# Side-chain swaps in an antibody Fv against a Sistotremastrum DRBM domain-containing protein

The starting design was an antibody Fv modelled against a DRBM domain-containing protein from Sistotremastrum, possibly a single domain of it. VH lay across the target's strands and adjoining loops, while VL met a loop and a helix.

Target sequence: MADFKAVILGHTFVSSTQKPYVTQLTELAAQNRVTLEWAEVREGPEQTTIWYCYPIVNGQAWASYNQAGSSKKEAKEKSAAETVRMLRRSNGGK

Starting design: VH: EVQLVQSGAEVKKPGESLKISCKGSGYSFNAYLIGWVRQMPGKGLEWMGFILSALERANYAPSFQGQVTISADKSISTAYLQWSSLKASDTAMYYCARFGLRVGPGAYDSWGQGTLVTVSS VL: DIQMTQSPSSLSASVGDRVTITCRASQSVDNKLAWYQQKPGKAPKLLIYAADTLESGVPSRFSGSGSGTDFTLTISSLQPEDFATYYCQQGLIVPYTFGQGTKVEIK

Folding the sequences together gives this model.
Amino acid sequence: MADFKAVILGHTFVSSTQKPYVTQLTELAAQNRVTLEWAEVREGPEQTTIWYCYPIVNGQAWASYNQAGSSKKEAKEKSAAETVRMLRRSNGGK
Amino acid sequence: EVQLVQSGAEVKKPGESLKISCKGSGYSFNAYLIGWVRQMPGKGLEWMGFILSALERANYAPSFQGQVTISADKSISTAYLQWSSLKASDTAMYYCARFGLRVGPGAYDSWGQGTLVTVSS
Amino acid sequence: DIQMTQSPSSLSASVGDRVTITCRASQSVDNKLAWYQQKPGKAPKLLIYAADTLESGVPSRFSGSGSGTDFTLTISSLQPEDFATYYCQQGLIVPYTFGQGTKVEIK
Repeated sequence: MADFKAVILGHTFVSSTQKPYVTQLTELAAQNRVTLEWAEVREGPEQTTIWYCYPIVNGQAWASYNQAGSSKKEAKEKSAAETVRMLRRSNGGK
Repeated sequence: EVQLVQSGAEVKKPGESLKISCKGSGYSFNAYLIGWVRQMPGKGLEWMGFILSALERANYAPSFQGQVTISADKSISTAYLQWSSLKASDTAMYYCARFGLRVGPGAYDSWGQGTLVTVSS
Repeated sequence: DIQMTQSPSSLSASVGDRVTITCRASQSVDNKLAWYQQKPGKAPKLLIYAADTLESGVPSRFSGSGSGTDFTLTISSLQPEDFATYYCQQGLIVPYTFGQGTKVEIK
């Protein structure tokens, strides 16, 4: 059974404005039969709403990769990028 | 105002079952993780696990996997910690806490008042 | 699992002293580090999150620093209400482990 963290670590991600990390993670999850969903949480007064997003992988909340944005889309993209960045850093930076 | 209110103290005998509760209010309960933390008498804090109420799926620290059940009833904004058969070593204070998204991963910005569980012959 | 080691386990200090507590992670936790204060019979209270950011309502005499594996909580001038036990917690990798605690006692 593929560990999605290991799958992410082994994949070459593209830094491009034309291919968001959300898209890349979604494709990678599908290729590995991993269910990838997103928690999307709104906070703050209506005038200054803040969105928080983090991945839910096979029903397990990956809340450590939570990121904020002014929209769901922005928060989700930031969280996807953070997931890739933090996994690579915690793997010892080799 | 975010509040987490826990059920009252329990005095039990070894082998009995127990389910303690943590009811949240003042925020969108189902969208936040609720964690459980054990503190044995005179000891430090131990992370036991969490649940995202909306998914009703818990995650456990390895040492607590299979030892307790974490659950939630999203219709009444309540999380639970449950033992099928208590041991004397389960004597401790148990806290629930909300994972605060603003404060970042793994930081608990609101805590329940604690539930003291005493298990003795 | 990431082990969190606090130093010292306890200390005695006088009102007005500068107090420094350290927390070491067994592997990098980036800035995903929180500090809590706990007084006897009370729930822990969040003091510092993201290694160095004060929670709302926390006195400015508290400060946090560090990243990666080494973190410090500093109380610049200890007050009578600061005699408590302090815990660090990493929030990067489940399980979100706590340090063993540092008890700050009156000298």

Numbering runs sequentially along each chain rather than following an antibody scheme. All structures were predicted, and every verdict on binding was computed from their interfaces, not measured.

VH Ala31, Tyr32 and Leu101 gathered around target Val41, with Leu101 also reaching target Tyr52 and Tyr54. VH Leu55 rested on target Ile56, and VH Phe99 on target Ala63. VL Gly91, Leu92 and Tyr96 hydrogen-bonded to target Ser64, while VL Asp30 and Lys32 faced the target's helical Glu82, Arg85 and Arg89.

## Step 1: VH G104Y

The predicted effect of G104Y, in CDR-H3, was negative. The glycine had made no lasting contact with the target, and with tyrosine the complex could not be modelled reliably. The loop may need glycine's small size or backbone freedom.

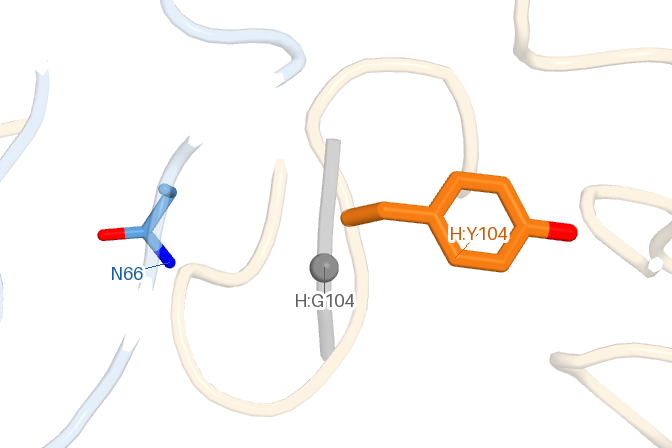
VH G104Y near target Asn66, with the old residue in gray, the new in orange and the target's in blue. Each close-up shows one of several predicted models, with close polar atoms joined by dashes; some don't hold up in repeat predictions, and the text doesn't count them.

## Step 2: VH L101K

L101K, also in CDR-H3, was predicted to be severely damaging. Leucine had nestled against target Val41, Tyr52 and Tyr54, its backbone hydrogen-bonded to target Asn66. The lysine variant had no dependable placement, plausibly because a charged amine is costly to bury in this largely nonpolar patch.

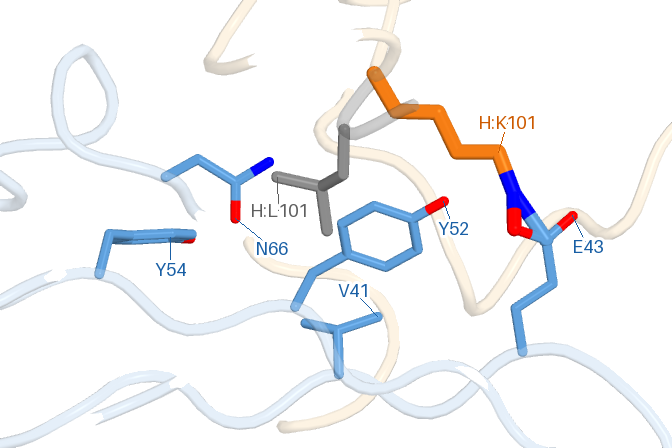
VH L101K with target Val41, Glu43, Tyr52, Tyr54 and Asn66.

## Step 3: VH F99V

With F99V in CDR-H3, the Fv was less likely to bind, by the model. Phenylalanine had covered target Ala63, whereas the valine variant's position was uncertain. A shorter side chain probably could not fill that space or support the loop as well.

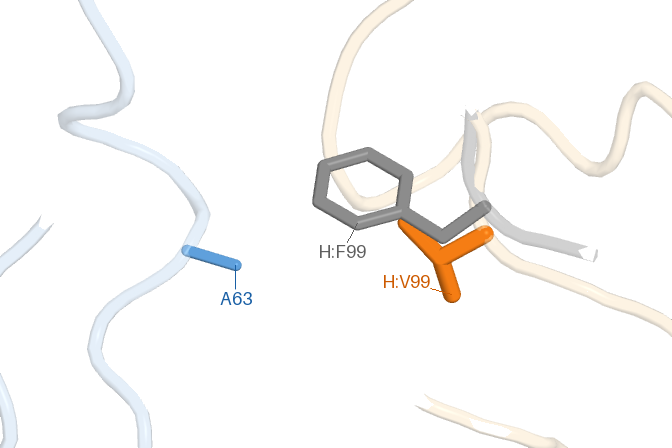
VH F99V beside target Ala63.

## Step 4: VH N59S

The CDR-H2 swap N59S was predicted to be tolerated, with no clear change. Asparagine and serine each only grazed target Gln60, suggesting that either small polar residue would serve. VH Leu33 gained a contact with target Ala61, but the starting design remained the current lead.

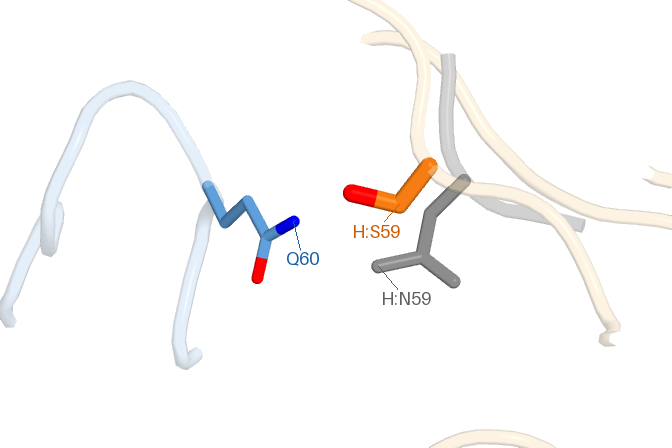
VH N59S beside target Gln60.

## Step 5: VH L55W

L55W, in CDR-H2, left the design about as likely to bind, by the model. Tryptophan kept leucine's contact with target Ile56 and extended to target Glu37. There was apparently room for a large ring, but the extra surface brought no evident benefit and the swap was not kept.

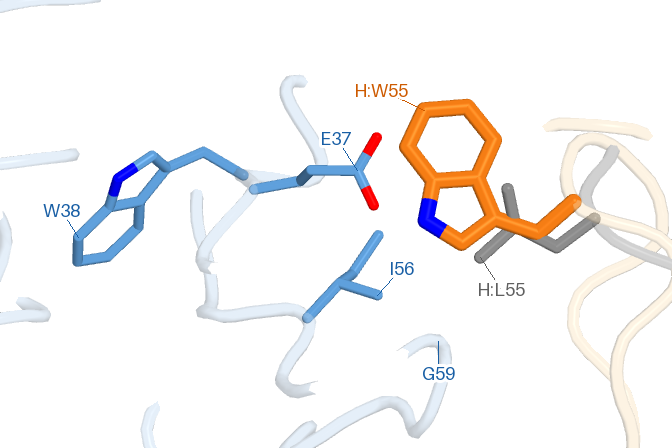
VH L55W with target Glu37, Trp38, Ile56 and Gly59.

## Step 6: VL L92A

L92A, in CDR-L3, was expected to give a much stronger binder. Leucine had leaned on target Met86 and formed a backbone hydrogen bond to target Ser64. Alanine preserved the bond and gave up the Met86 contact, while VL Ser28 gained a hydrogen bond to target Arg89.

One reading is that leucine had crowded the helix, and that trimming it let VL settle more comfortably. This variant became the current lead.

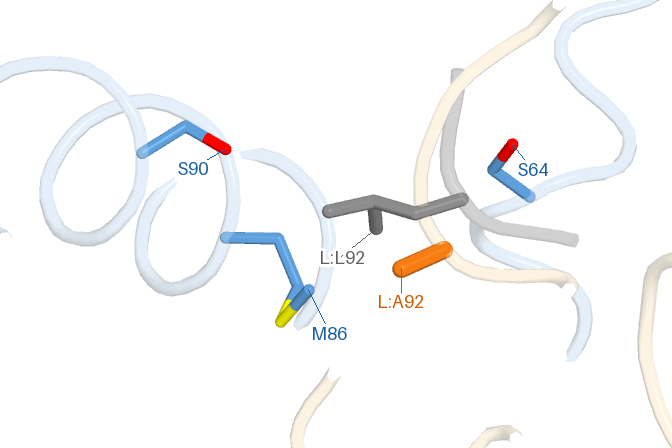
VL L92A with target Ser64, Met86 and Ser90.

## Step 7: VH G106P

Against the current lead, G106P in CDR-H3 had a neutral predicted effect. Glycine had lacked a consistent partner, whereas proline lay against target Ala63 and Ser64. Backbone hydrogen bonds appeared from VH Gly104 to target Asn66 and from VL Gly91 to target Ser64. However, VH Pro105 lost its contact with that serine, and VL Ser28 its bond to target Arg89. Gains and losses may have cancelled, and the swap was set aside.

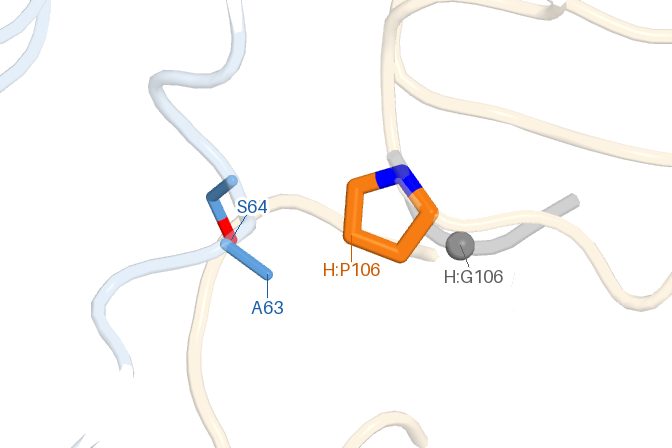
VH G106P with target Ala63 and Ser64.

## Step 8: VH L55Y

L55Y was predicted to be tolerated, without advantage, and was not adopted. Tyrosine met target Ile56 as leucine had. Together with the tryptophan result, this suggested that various sizeable side chains with nonpolar surface could supply this CDR-H2 contact.

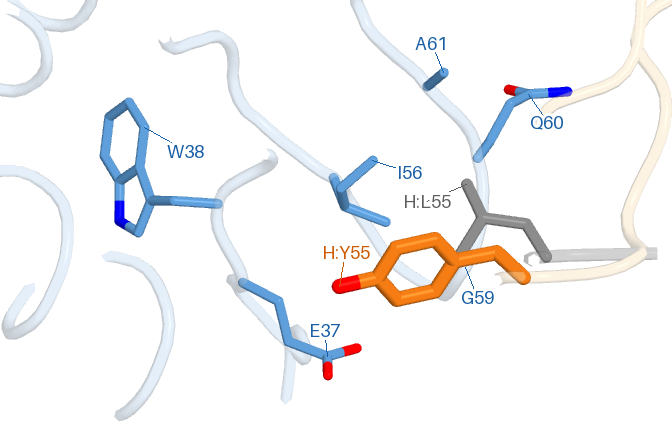
VH L55Y with target Ile56 and nearby Glu37, Trp38, Gly59, Gln60 and Ala61.

## Step 9: VL K32Y

A weaker binder was expected from K32Y in CDR-L1. Lysine had formed a salt bridge with target Glu82 and touched target Met86, although it lay near the like charge of target Arg85. Tyrosine hydrogen-bonded to the target's Glu82 and Ser64 backbone, and rested against its Ser64, Tyr65 and Met86.

Nearby, VL Ala92 moved its backbone bond from target Ser64 to Tyr65, and VL Gly91 gained one to Ser64. VH Pro105 lost its contact with target Ser64, and VL Ser28 its bond to target Arg89. The ring's broader contact seemingly did not repay these losses and the missing salt bridge.

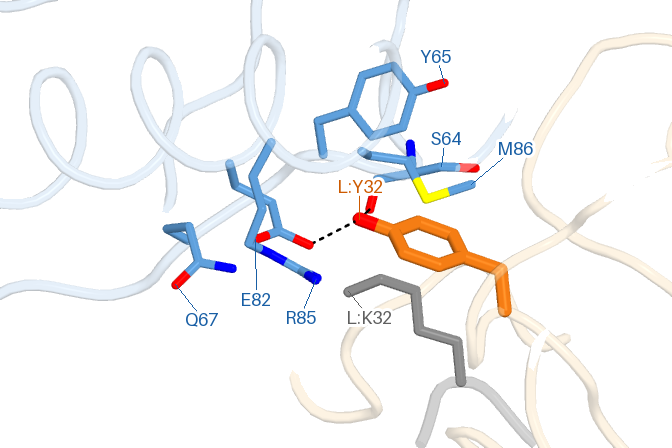
VL K32Y with target Ser64, Tyr65, Gln67, Glu82, Arg85 and Met86.

## Step 10: VH F50I

The predicted effect of F50I, in CDR-H2, was strongly negative. Phenylalanine had only brushed target Ala61, and isoleucine made no persistent contact. So small a loss did not explain the result, though the ring may brace the neighbouring binding loops.

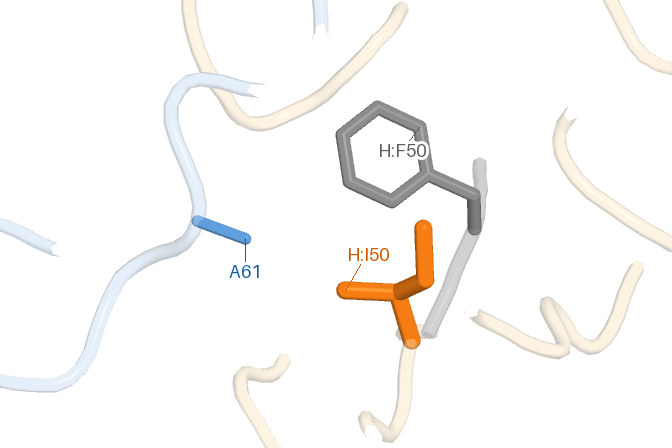
VH F50I near target Ala61.

## Step 11: VH L33N

By the model, L33N in CDR-H1 made binding far less likely. Leucine had lightly touched target Tyr54, Ala61 and Ala63, and with asparagine no trustworthy arrangement emerged. A polar amide is probably a poor match for that ring and those methyl groups, even where direct contact is slight.

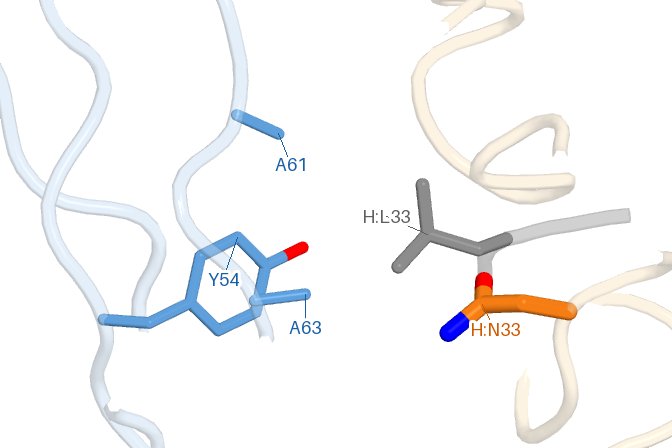
VH L33N with target Tyr54, Ala61 and Ala63.

## Step 12: VH G104Y on the VL L92A background

Applied to the current lead, G104Y was predicted to be highly damaging. As before, glycine had no stable target contact and the tyrosine variant could not be placed with confidence. The agreement across backgrounds supported the inference that CDR-H3 needs a small or flexible residue here.

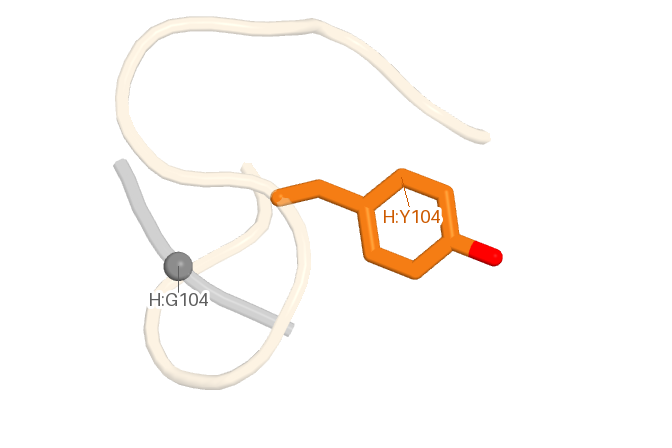
VH G104Y, with no target residue near enough to be drawn.

## Step 13: VH V103P

V103P, next door in CDR-H3, was expected to yield a far weaker binder. Valine had not engaged the target consistently, and proline only skimmed target Tyr52 and Ala68. The backbone hydrogen bond to target Asn66 passed from VH Leu101 to VH Gly104. Target Ser64 gained contacts with VL Lys32 and Gly91 but lost VH Pro105, and VL Ser28 released target Arg89. Proline's constrained backbone may have bent the loop into a less suitable shape.

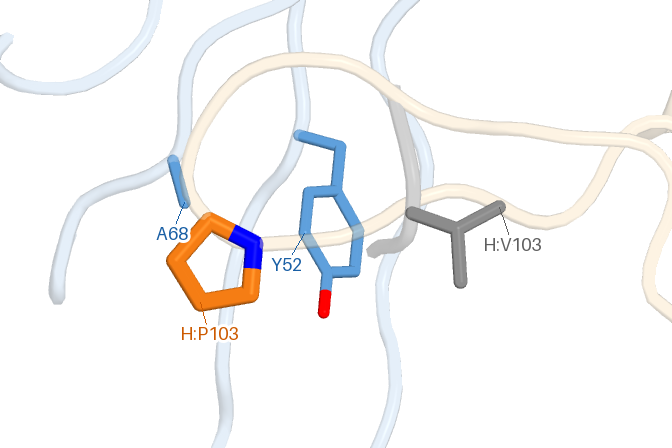
VH V103P with target Tyr52 and Ala68, the old binder superimposed on the new pose.

## Step 14: VL S28P

S28P, in CDR-L1, made little difference to predicted binding and was not carried forward. Serine had hydrogen-bonded to target Arg89, and proline did so through its backbone. The hydroxyl therefore seemed dispensable when the main chain could accept the bond.

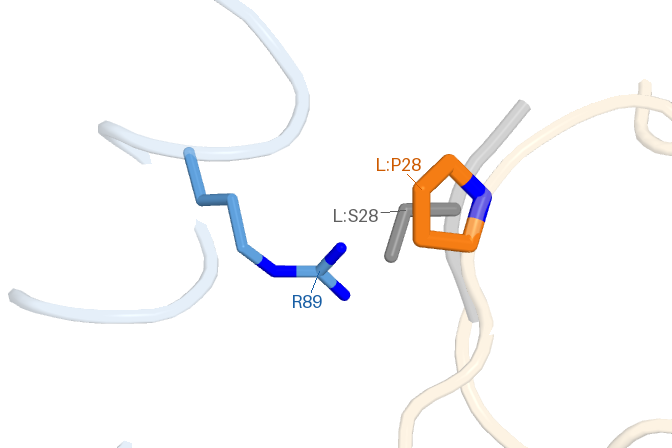
VL S28P beside target Arg89.

## Step 15: VH L52F

The CDR-H2 swap L52F had a large negative predicted effect. Leucine had been in marginal contact with target Tyr54, whereas phenylalanine pressed against target Ile56 and Ala61. VL Gly91 gained a backbone bond to target Ser64, and VL Ser28 lost its bond to target Arg89. These contacts did not readily explain the drop, although the rigid ring may have crowded the interface.

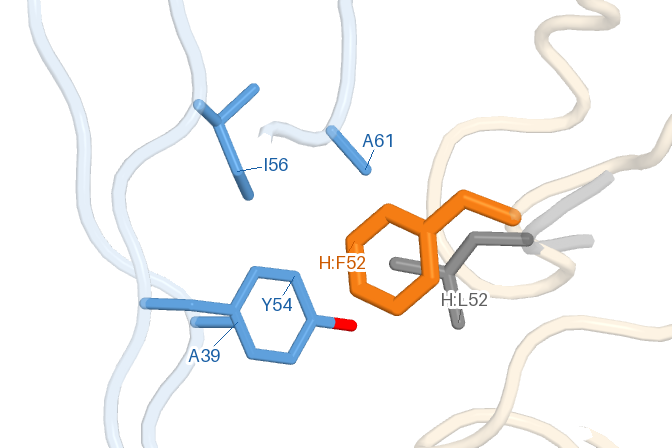
VH L52F with target Ala39, Tyr54, Ile56 and Ala61.

## Step 16: VH R102M

With R102M in CDR-H3, the design was much less likely to bind, by the model. Arginine had made glancing contact with target Glu43 and Tyr52, and methionine retained only the latter. The Fv shifted, separating VH Tyr32 from target Val41 and VH Leu101 from target Tyr54. VL Ser28 again lost its bond to target Arg89 as VL Gly91 gained one to target Ser64. Arginine's positive charge near Glu43 may have helped orient VH on the strands, even without a salt bridge.

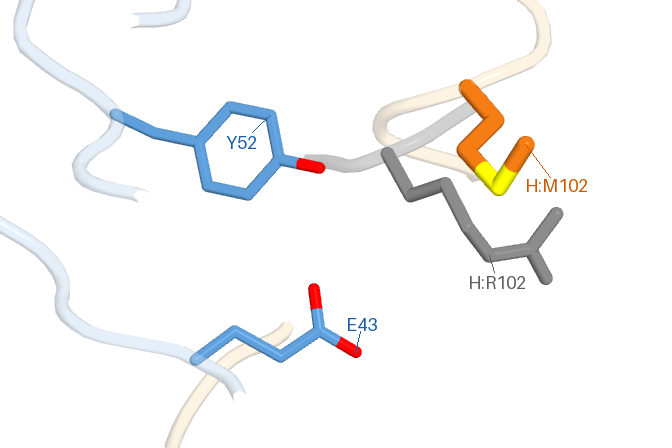
VH R102M with target Glu43 and Tyr52.

## Step 17: VL I93E

I93E, in CDR-L3, was predicted to be advantageous. Isoleucine had scarcely reached target Ser64 and Ser90, whereas glutamate formed a salt bridge with target Arg89. That arginine lost its bridge to VL Asp30, and its bond with VL Ser28 moved to the serine's backbone. VL Ala92 also lost its backbone bond to target Ser64.

An acidic side chain probably suited this basic stretch of helix better than a little-used hydrophobic one, enough to outweigh the losses. The variant became the current lead, carrying VL L92A/I93E.

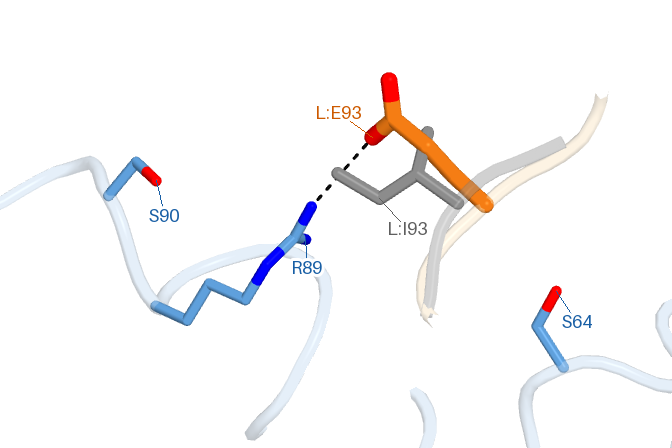
VL I93E with target Ser64, Arg89 and Ser90.

## Step 18: VH L33N on the VL L92A/I93E background

In this setting, L33N was expected to produce a much weaker binder. Of leucine's light contacts with target Tyr54, Ala61 and Ala63, asparagine kept only Tyr54, and the Fv moved. VH Ala31 slid from target Val41 to Glu43, and VH Leu52 settled against target Tyr54 and Ala61. VH Tyr32 lost its contact with target Val41 and its hydrogen bond to target Glu43. Both tests of this swap suggested that leucine helps seat CDR-H1.

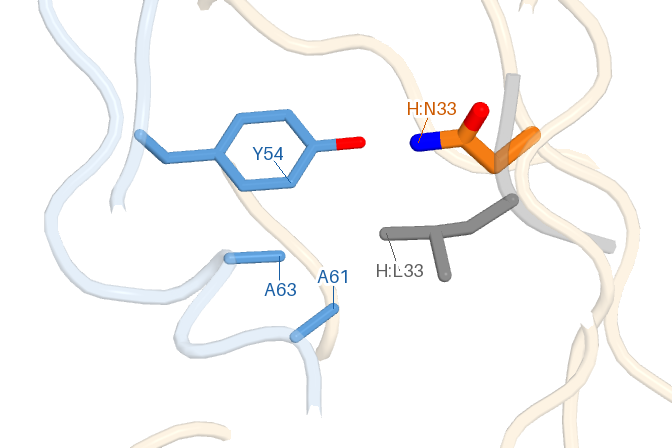
VH L33N on the VL L92A/I93E background, with target Tyr54, Ala61 and Ala63.

## The resulting design: VL L92A/I93E

The best design overall carried VL L92A/I93E with an unchanged VH. Its interface was modelled with confidence, and it was expected to be a much stronger binder than the starting Fv.

Final design: VH: EVQLVQSGAEVKKPGESLKISCKGSGYSFNAYLIGWVRQMPGKGLEWMGFILSALERANYAPSFQGQVTISADKSISTAYLQWSSLKASDTAMYYCARFGLRVGPGAYDSWGQGTLVTVSS VL: DIQMTQSPSSLSASVGDRVTITCRASQSVDNKLAWYQQKPGKAPKLLIYAADTLESGVPSRFSGSGSGTDFTLTISSLQPEDFATYYCQQGAEVPYTFGQGTKVEIK

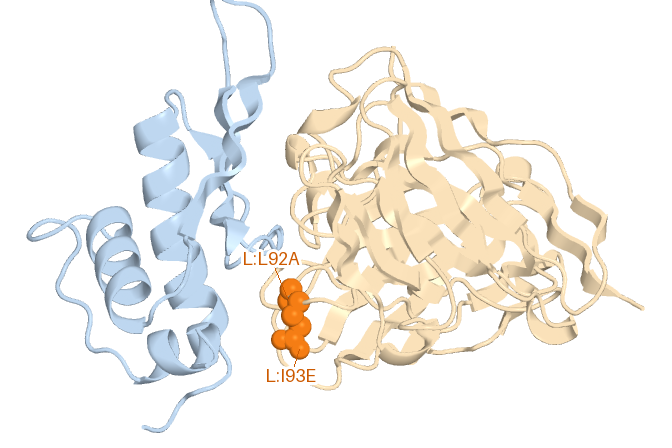
The whole final complex, with the target in pale blue, the binder in pale orange and the VL L92A/I93E side chains as orange spheres.

## What the predictions favored against this target

On the target's strands, the predictions favored nonpolar coverage. VH Leu101 lay on target Val41, Tyr52 and Tyr54, joined at Val41 by VH Ala31 and by VH Tyr32, which also hydrogen-bonded to target Glu43. Target Ile56 accepted leucine, tyrosine or tryptophan at VH position 55.

On the helix, they favored complementary charges: VL Lys32 with target Glu82, VL Asp30 with target Arg85, and VL Glu93 with target Arg89. A small residue was preferred at VL position 92, near target Met86, while VL Tyr96 hydrogen-bonded to Ser64 in the target's loop. VH Ala31 and Tyr32 and VL Asp30 and Tyr96 were never varied, so their roles rested on modelled contacts alone.

The predictions argued against lysine at VH Leu101, asparagine at VH Leu33, smaller aliphatic residues at VH Phe50 or Phe99, and an aromatic ring at VH Leu52 or VL Lys32. They also favored leaving VH Arg102, Val103 and Gly104 intact, probably because these residues shape and orient CDR-H3 despite making little direct contact with the target.